# Changing a minibinder against a Kiloniella PAS domain-containing protein

Target sequence: MIDIIRGSELPKQAAAEESFCRLYDYWRSVTPSDRTLPGRQHINPAEITDLLGRVALVDVHHDNDRIHFQYRLWGSIMTDIMGQDCTGKFIHNLFSGKQLETIQHAFESVVEFGCPHFCEVTWGVEEQESRRYKRLLLPLAADGENVNMILGSIAETEPMIEQPSLSRYAR

Starting binder sequence: MSEKRIAFELLIEYYKKNKERFIREGLTESEIVKIFKKYLKERGYDIPEEDILEFVRWIVYDYPYIFR

All structures and binding outcomes here are computed predictions, not experimental measurements.

## Variant 1: Glu9Thr

Is Glu9Thr predicted to make association less stable than in the template, the best design so far?

Result: No, predicted stability is about the same, and the template stays.

In the binder's first helix, Glu9 hydrogen-bonds to target Asn44 and rests against Ala46. The shorter threonine loses the bond and only grazes Ala46, which suggests these contacts are dispensable.

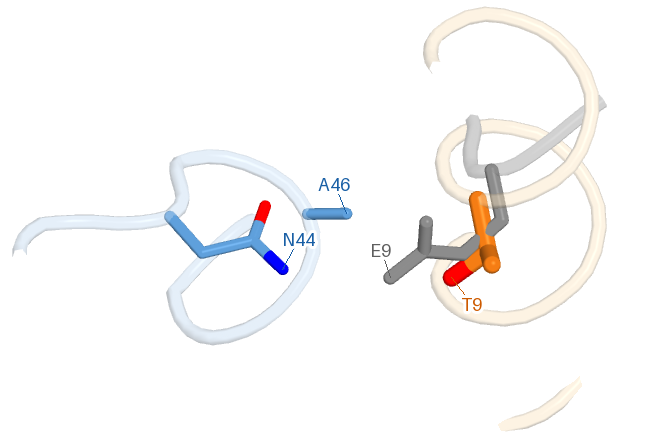
Glu9Thr with target Asn44 and Ala46, showing the old side chain gray, the new one orange and target residues blue. In every panel, a dashed line is a polar contact in that particular model; some don't hold up in repeat predictions, and the text doesn't count them.

## Variant 2: Lys4Arg, Arg57Glu, Pro64Leu

Is this variant predicted to improve on the template?

Result: No, it is a step backward.

Binder Arg4 hydrogen-bonds to target Thr49, where lysine simply packed, and loop position 64 makes no lasting contact either way. In the third helix, Arg57Glu reverses a charge and removes a salt bridge to target Asp85. That is a plausible cost, though untested alone.

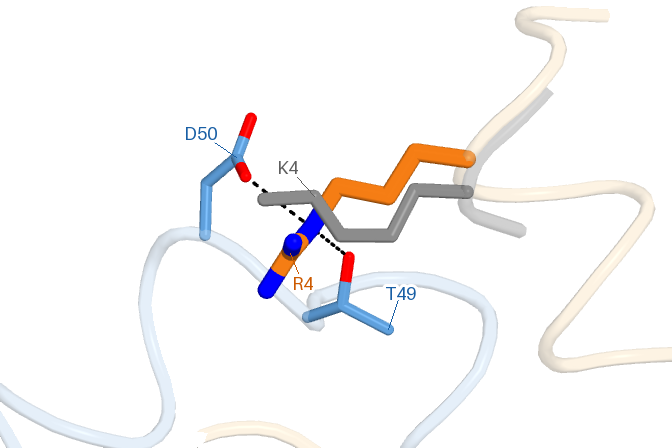
Lys4Arg with target Thr49 and Asp50.

## Variant 3: Asp62Tyr

Would you expect Asp62Tyr to destabilise the complex?

Result: Yes, the complex is likely destabilised.

The binder's loop aspartate forms a salt bridge with target Arg40. Tyrosine instead reaches Pro45 and the Ile43 backbone, while binder Trp58 loses touch with Arg40. The new contacts apparently cannot replace the charge pair and nearby packing.

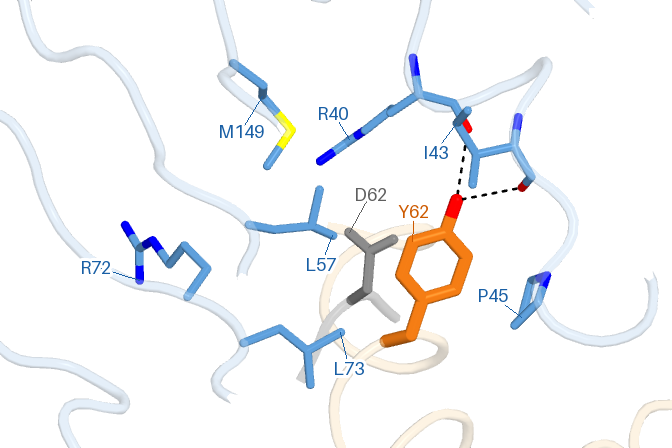
Asp62Tyr with target residues including Arg40, Ile43 and Pro45.

## Variant 4: Trp58Arg

Is Trp58Arg predicted to raise, lower or preserve binding?

Result: It lowers predicted binding sharply.

From the binder's third helix, Trp58 nestles among target Arg40, Ile43, Pro45, Leu52, Val55, Leu57 and Leu73. With arginine, no reliable bound arrangement emerges. A flexible, charged side chain probably cannot replace a broad ring in this largely hydrophobic pocket.

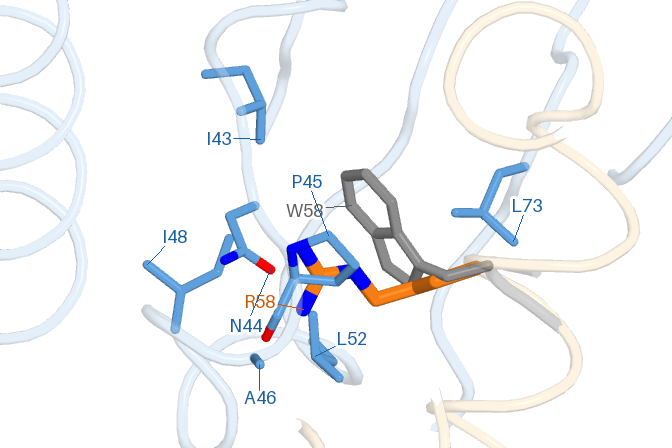
Trp58Arg laid onto the template's pose, with target residues including Ile43, Pro45, Leu52 and Leu73.

## Variant 5: Met1Pro, Phe8Tyr, Arg57Lys

Where does the prediction place this variant: stronger binder, weaker binder or no change?

Result: A stronger predicted binder. All three changes enter the template.

Binder position 1 stays clear of the target, and Tyr8 keeps phenylalanine's contacts with target Ala46 and Thr49. Lys57 trades arginine's salt bridge to target Asp85 for packing against Leu73 and a hydrogen bond to the Trp74 backbone. That bridge is evidently not essential, but no single change can take the credit.

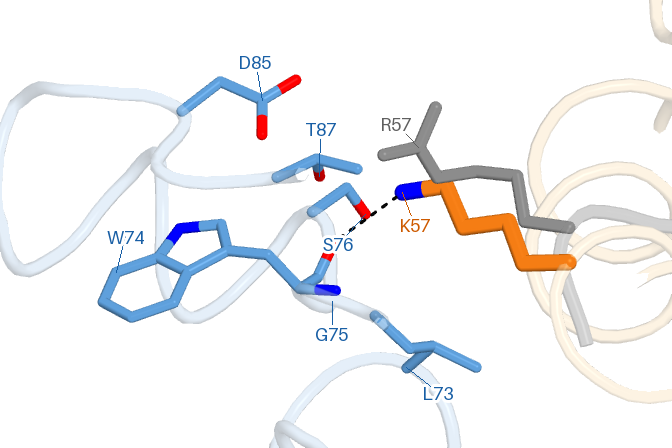
Arg57Lys with target residues including Leu73, Trp74 and Asp85.

## Variant 6: Glu31Asp, Tyr61Glu

Are these changes predicted to make association less stable?

Result: No, predicted association becomes more stable, and both are carried forward.

Position 31, in the binder's second helix, lies off the interface. At loop position 61, glutamate keeps tyrosine's backbone hydrogen bond to target Arg72 and adds salt bridges to Arg40 and Arg72, while binder Asp62 gives up its own to Arg40. An acid between these positive charges is the likely source of the gain, though it is not isolated.

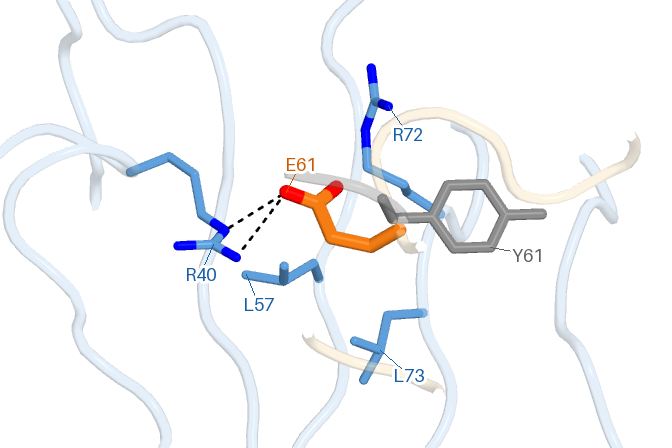
Tyr61Glu with target Arg40, Leu57, Arg72 and Leu73.

## Variant 7: Lys4Gln, Glu54Gln

Does the prediction favor this pair over the template?

Result: No, it is a large step backward.

Binder Gln4 retains little of lysine's contact with target Thr49. In the third helix, Glu54 hydrogen-bonds to both the backbone and side chain of target Ser76, whereas glutamine keeps only the backbone bond. Binder Lys57 also loses its bond to target Trp74. Either change could be responsible.

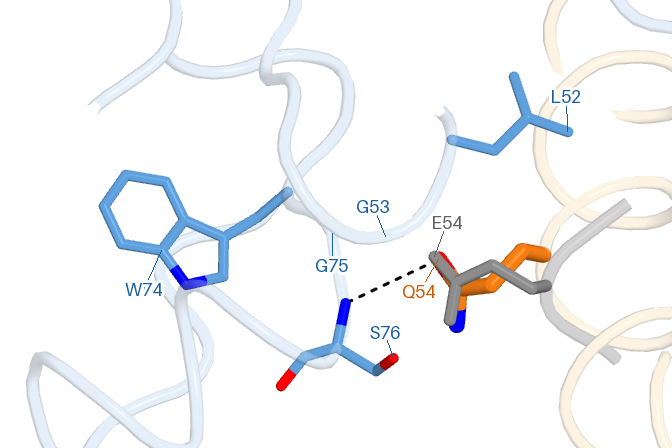
Glu54Gln with target residues including Leu52, Gly53 and Ser76.

## Variant 8: Phe55Val, Trp58Ile

Would you expect these changes to destabilise the complex?

Result: Yes, it is likely destabilised severely.

Binder Phe55 covers target Pro45, Ala46 and Leu52, beside the pocket that Trp58 fills. With both rings replaced, no dependable complex is modelled. Valine and isoleucine are hydrophobic but probably too small to fill this space together.

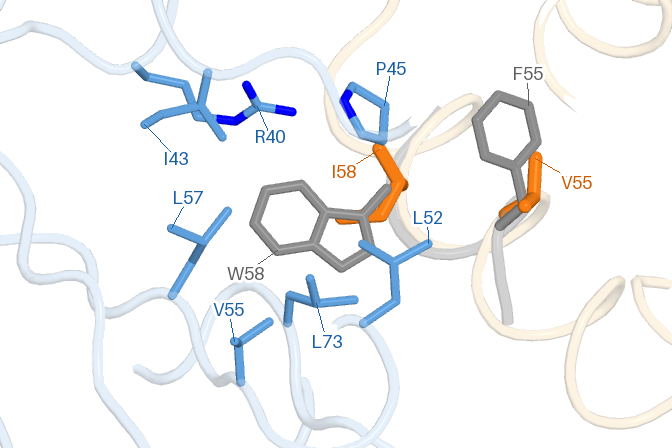
Phe55Val and Trp58Ile with target residues including Pro45, Leu52 and Leu73.

## Variant 9: Glu9Ala, Lys57Pro, Glu61Leu

Do these changes raise, lower or preserve predicted binding?

Result: They lower it.

Binder Ala9 loses the hydrogen bond to target Asn44, a loss tolerated earlier. Pro57 still meets target Leu73 but drops the bond to Trp74 and may strain its helix. Leu61 cannot form salt bridges with target Arg40 and Arg72. These latter changes are the likelier causes.

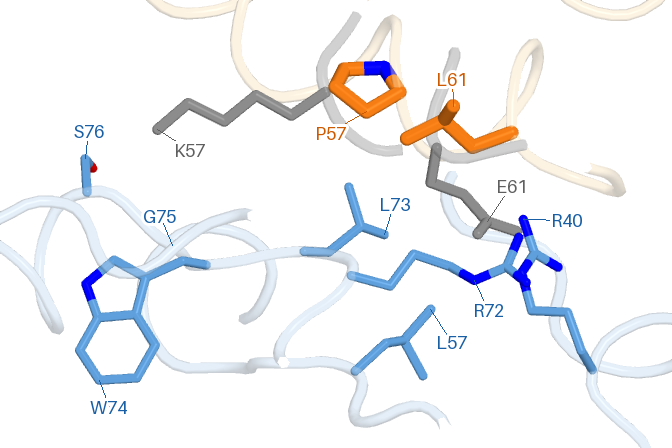
Lys57Pro and Glu61Leu with target residues including Arg40, Arg72 and Trp74.

## Variant 10: Ile66Val

How would you sort Ile66Val: stronger predicted binder, weaker or no change?

Result: A stronger predicted binder, and the new template.

The change trims a methyl group from a binder loop residue. Neither isoleucine nor valine touches the target consistently, so the contacts do not explain the gain.

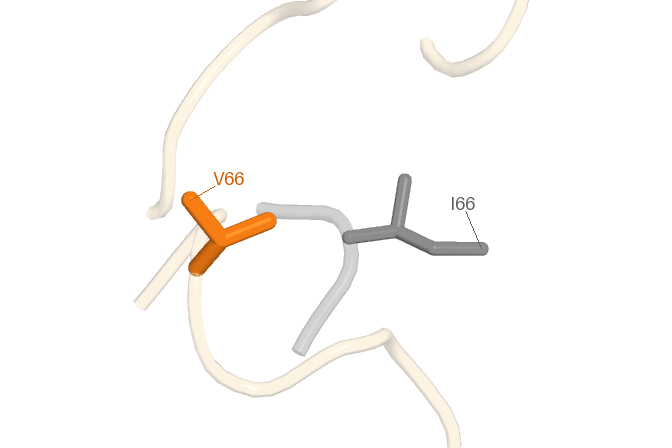
Ile66Val, with the old binder laid onto the new pose and no target residue near enough to draw.

## Variant 11: Glu54Gln

Is Glu54Gln alone predicted to make association less stable?

Result: Yes, predicted association becomes much less stable.

Glutamine again loses the bond to target Ser76's side chain, along with packing against Leu52 and Gly53, and binder Lys57 again releases the Trp74 backbone. The residues are similar in size, so glutamate's charged carboxylate, a strong hydrogen-bond acceptor, probably matters. This change could account for the drop in variant 7.

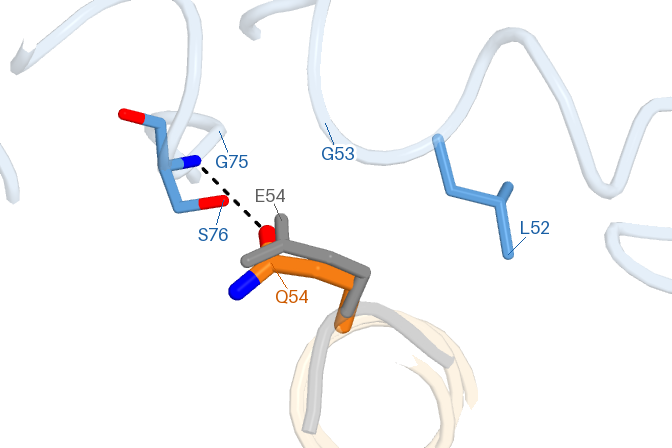
Glu54Gln with target Leu52, Gly53, Gly75 and Ser76.

## Variant 12: Lys57Gln, Asp62Ile

Is this pair a predicted improvement on the template?

Result: No, it falls far behind.

Binder Gln57 loses lysine's bond to target Trp74 and only brushes Leu73. Ile62 leans against target Arg40, whereas aspartate merely skimmed Arg72. Binder Glu54 and Phe55 also lose packing, suggesting that the third helix sits less snugly, though the blame cannot be divided.

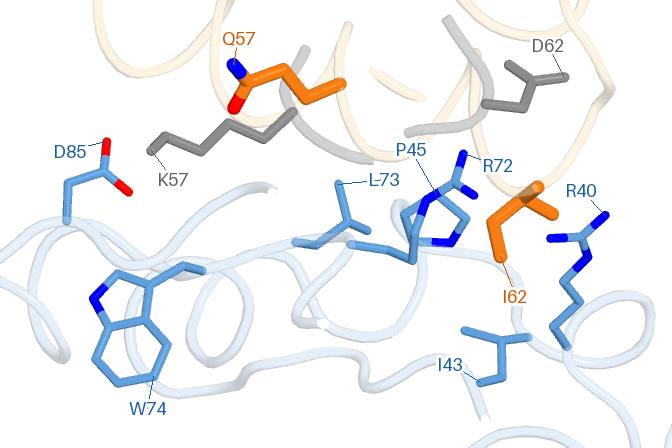
Lys57Gln and Asp62Ile with target residues including Arg40, Leu73 and Trp74.

## Variant 13: Phe55Leu

Would you expect Phe55Leu to destabilise the complex?

Result: Yes, destabilisation is likely.

Leucine keeps phenylalanine's contact with target Pro45 but loses Leu52, and binder Trp58 slips from target Val55 and Leu151. The larger ring may both cover the hydrophobic surface and help seat the tryptophan.

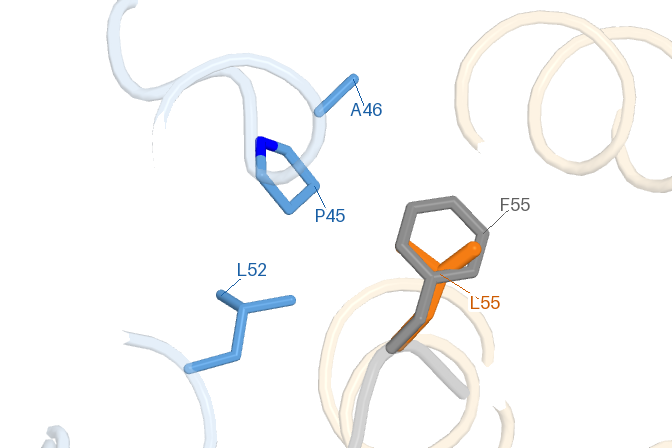
Phe55Leu with target Pro45, Ala46 and Leu52.

## Variant 14: Arg5Glu, Glu9Ser, Glu61Tyr

Is binding predicted to rise, fall or hold with these changes?

Result: It is predicted to fall.

In the binder's first helix, Arg5Glu replaces a salt bridge to target Glu47 with like charges side by side, and Ser9 loses the bond to Asn44. Tyr61 lies against target Arg72, Leu73 and Thr87 but lacks glutamate's salt bridges. Poorer charge matching probably contributes, even though binder Asp62 pairs with target Arg40 again.

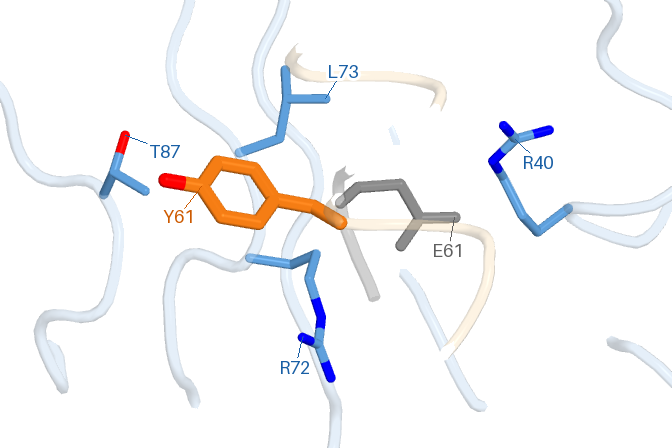
Glu61Tyr with target Arg40, Arg72, Leu73 and Thr87.

## Variant 15: Glu9Met, Arg68Tyr

Which predicted bin fits this variant: stronger binder, weaker binder or no change?

Result: A weaker predicted binder.

Binder Met9 keeps contact with target Ala46 but not the bond to Asn44. At the binder's C-terminus, Arg68 hydrogen-bonds to the target's Arg72 backbone, while tyrosine finds no stable partner. Since threonine was tolerated at position 9, suspicion leans toward Arg68Tyr, without proof.

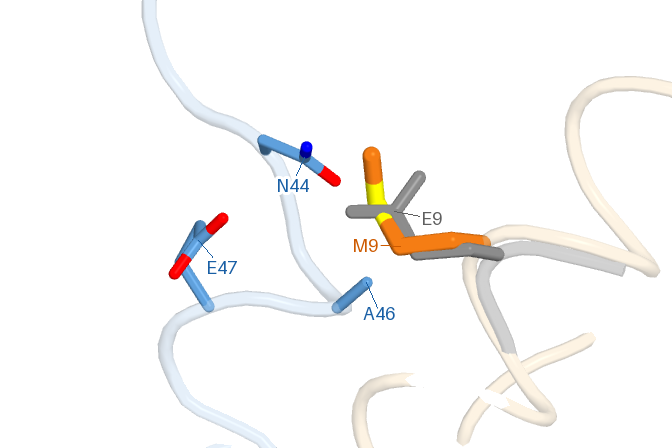
Glu9Met with target Asn44, Ala46 and Glu47.

## Variant 16: Tyr8Val, Glu54His, Glu61Tyr

Do these changes make the modelled association less stable?

Result: Yes, it is predicted to be far less stable.

Binder Val8 still meets target Ala46 and Thr49. His54, however, loses glutamate's bonds to target Ser76, Tyr61 gives up the salt bridges to Arg40 and Arg72, and the binder shifts on the target. Removing both acids probably loosens the polar contacts that hold it in place.

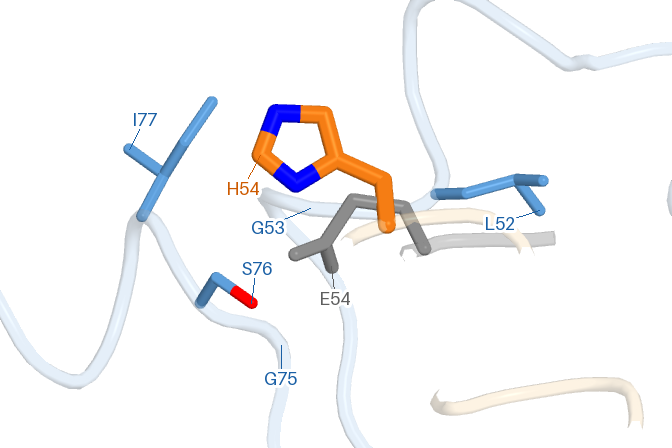
Glu54His with target residues including Leu52, Ser76 and Ile77.

## Variant 17: Arg5Tyr, Glu54Ile, Trp58Ile

Is this combination predicted to improve on the template?

Result: No, it is a major step backward.

The modelling finds no convincing placement for the binder. The changes remove the side chains that pair with target Glu47, hydrogen-bond to Ser76 and fill the hydrophobic pocket. The drop fits earlier results at binder positions 54 and 58 but says little about position 5.

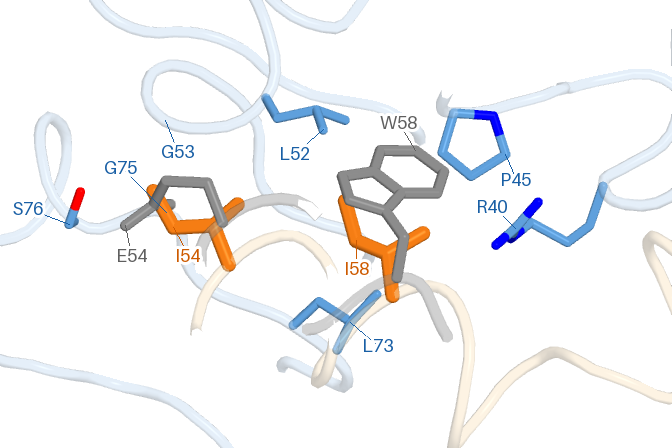
Glu54Ile and Trp58Ile with target residues including Pro45, Leu52 and Ser76.

## Variant 18: Lys4Pro

Would you expect Lys4Pro to destabilise the complex?

Result: Yes, the complex is likely less stable.

Binder Lys4 rests against target Thr49, and proline loses that contact. It may also disturb the start of the first helix. New contacts from binder Arg5 and Phe55 to target Ala46 do not compensate.

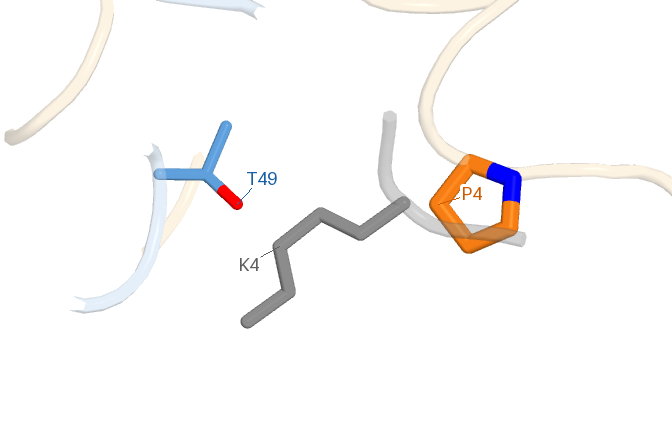
Lys4Pro with target Thr49.

## Variant 19: Phe55Glu

Does Phe55Glu raise, lower or preserve predicted binding?

Result: It lowers predicted binding greatly.

Glutamate loses the ring's contact with target Pro45 and scarcely reaches Leu52. A charge probably suits this nonpolar patch poorly, consistent with a larger drop than leucine produces.

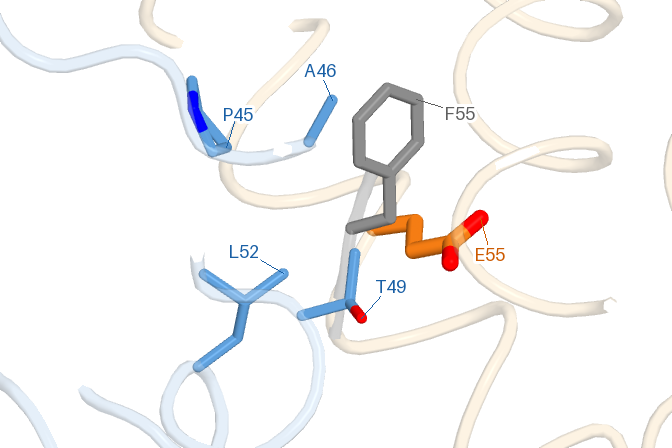
Phe55Glu with target Pro45, Ala46, Thr49 and Leu52.

## The final template

The best design is variant 10, predicted to bind far better than the start, with a confidently modelled interface. It carries Met1Pro, Phe8Tyr, Glu31Asp, Arg57Lys, Tyr61Glu and Ile66Val.

Final binder sequence: PSEKRIAYELLIEYYKKNKERFIREGLTESDIVKIFKKYLKERGYDIPEEDILEFVKWIVEDYPYVFR

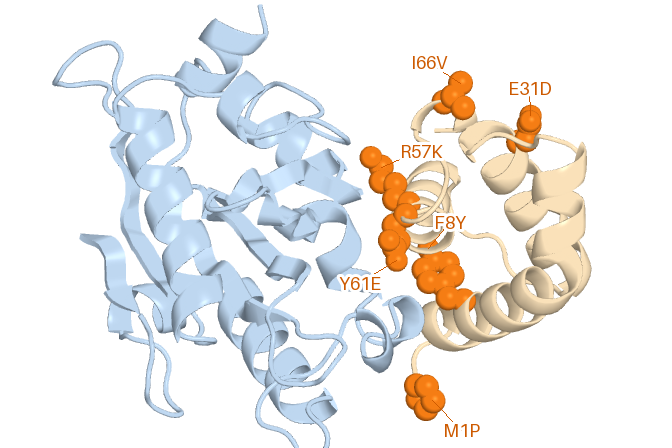
The final complex, with the target pale blue, the binder pale orange and side chains that differ from the start as orange spheres.

## What this target wants

The predictions favor large aromatic side chains on the binder's third helix: Trp58 in the hydrophobic pocket and Phe55 over target Pro45 and Leu52. Beside them, Glu54 hydrogen-bonds to target Ser76, and even glutamine is a poor substitute.

With less certainty, because the evidence comes from combined changes, they favor Glu61 between target Arg40 and Arg72, Lys57 at the Trp74 backbone, Arg5 opposite Glu47 and Arg68 at the Arg72 backbone. Binder Lys4 and Tyr8 cover target Thr49, position 9 tolerates threonine, and Val66 is preferred for reasons the contacts leave open.

The predictions argue against smaller or charged residues at binder positions 55 and 58, removing the acids at 54 and 61, proline at 4 and tyrosine at 62.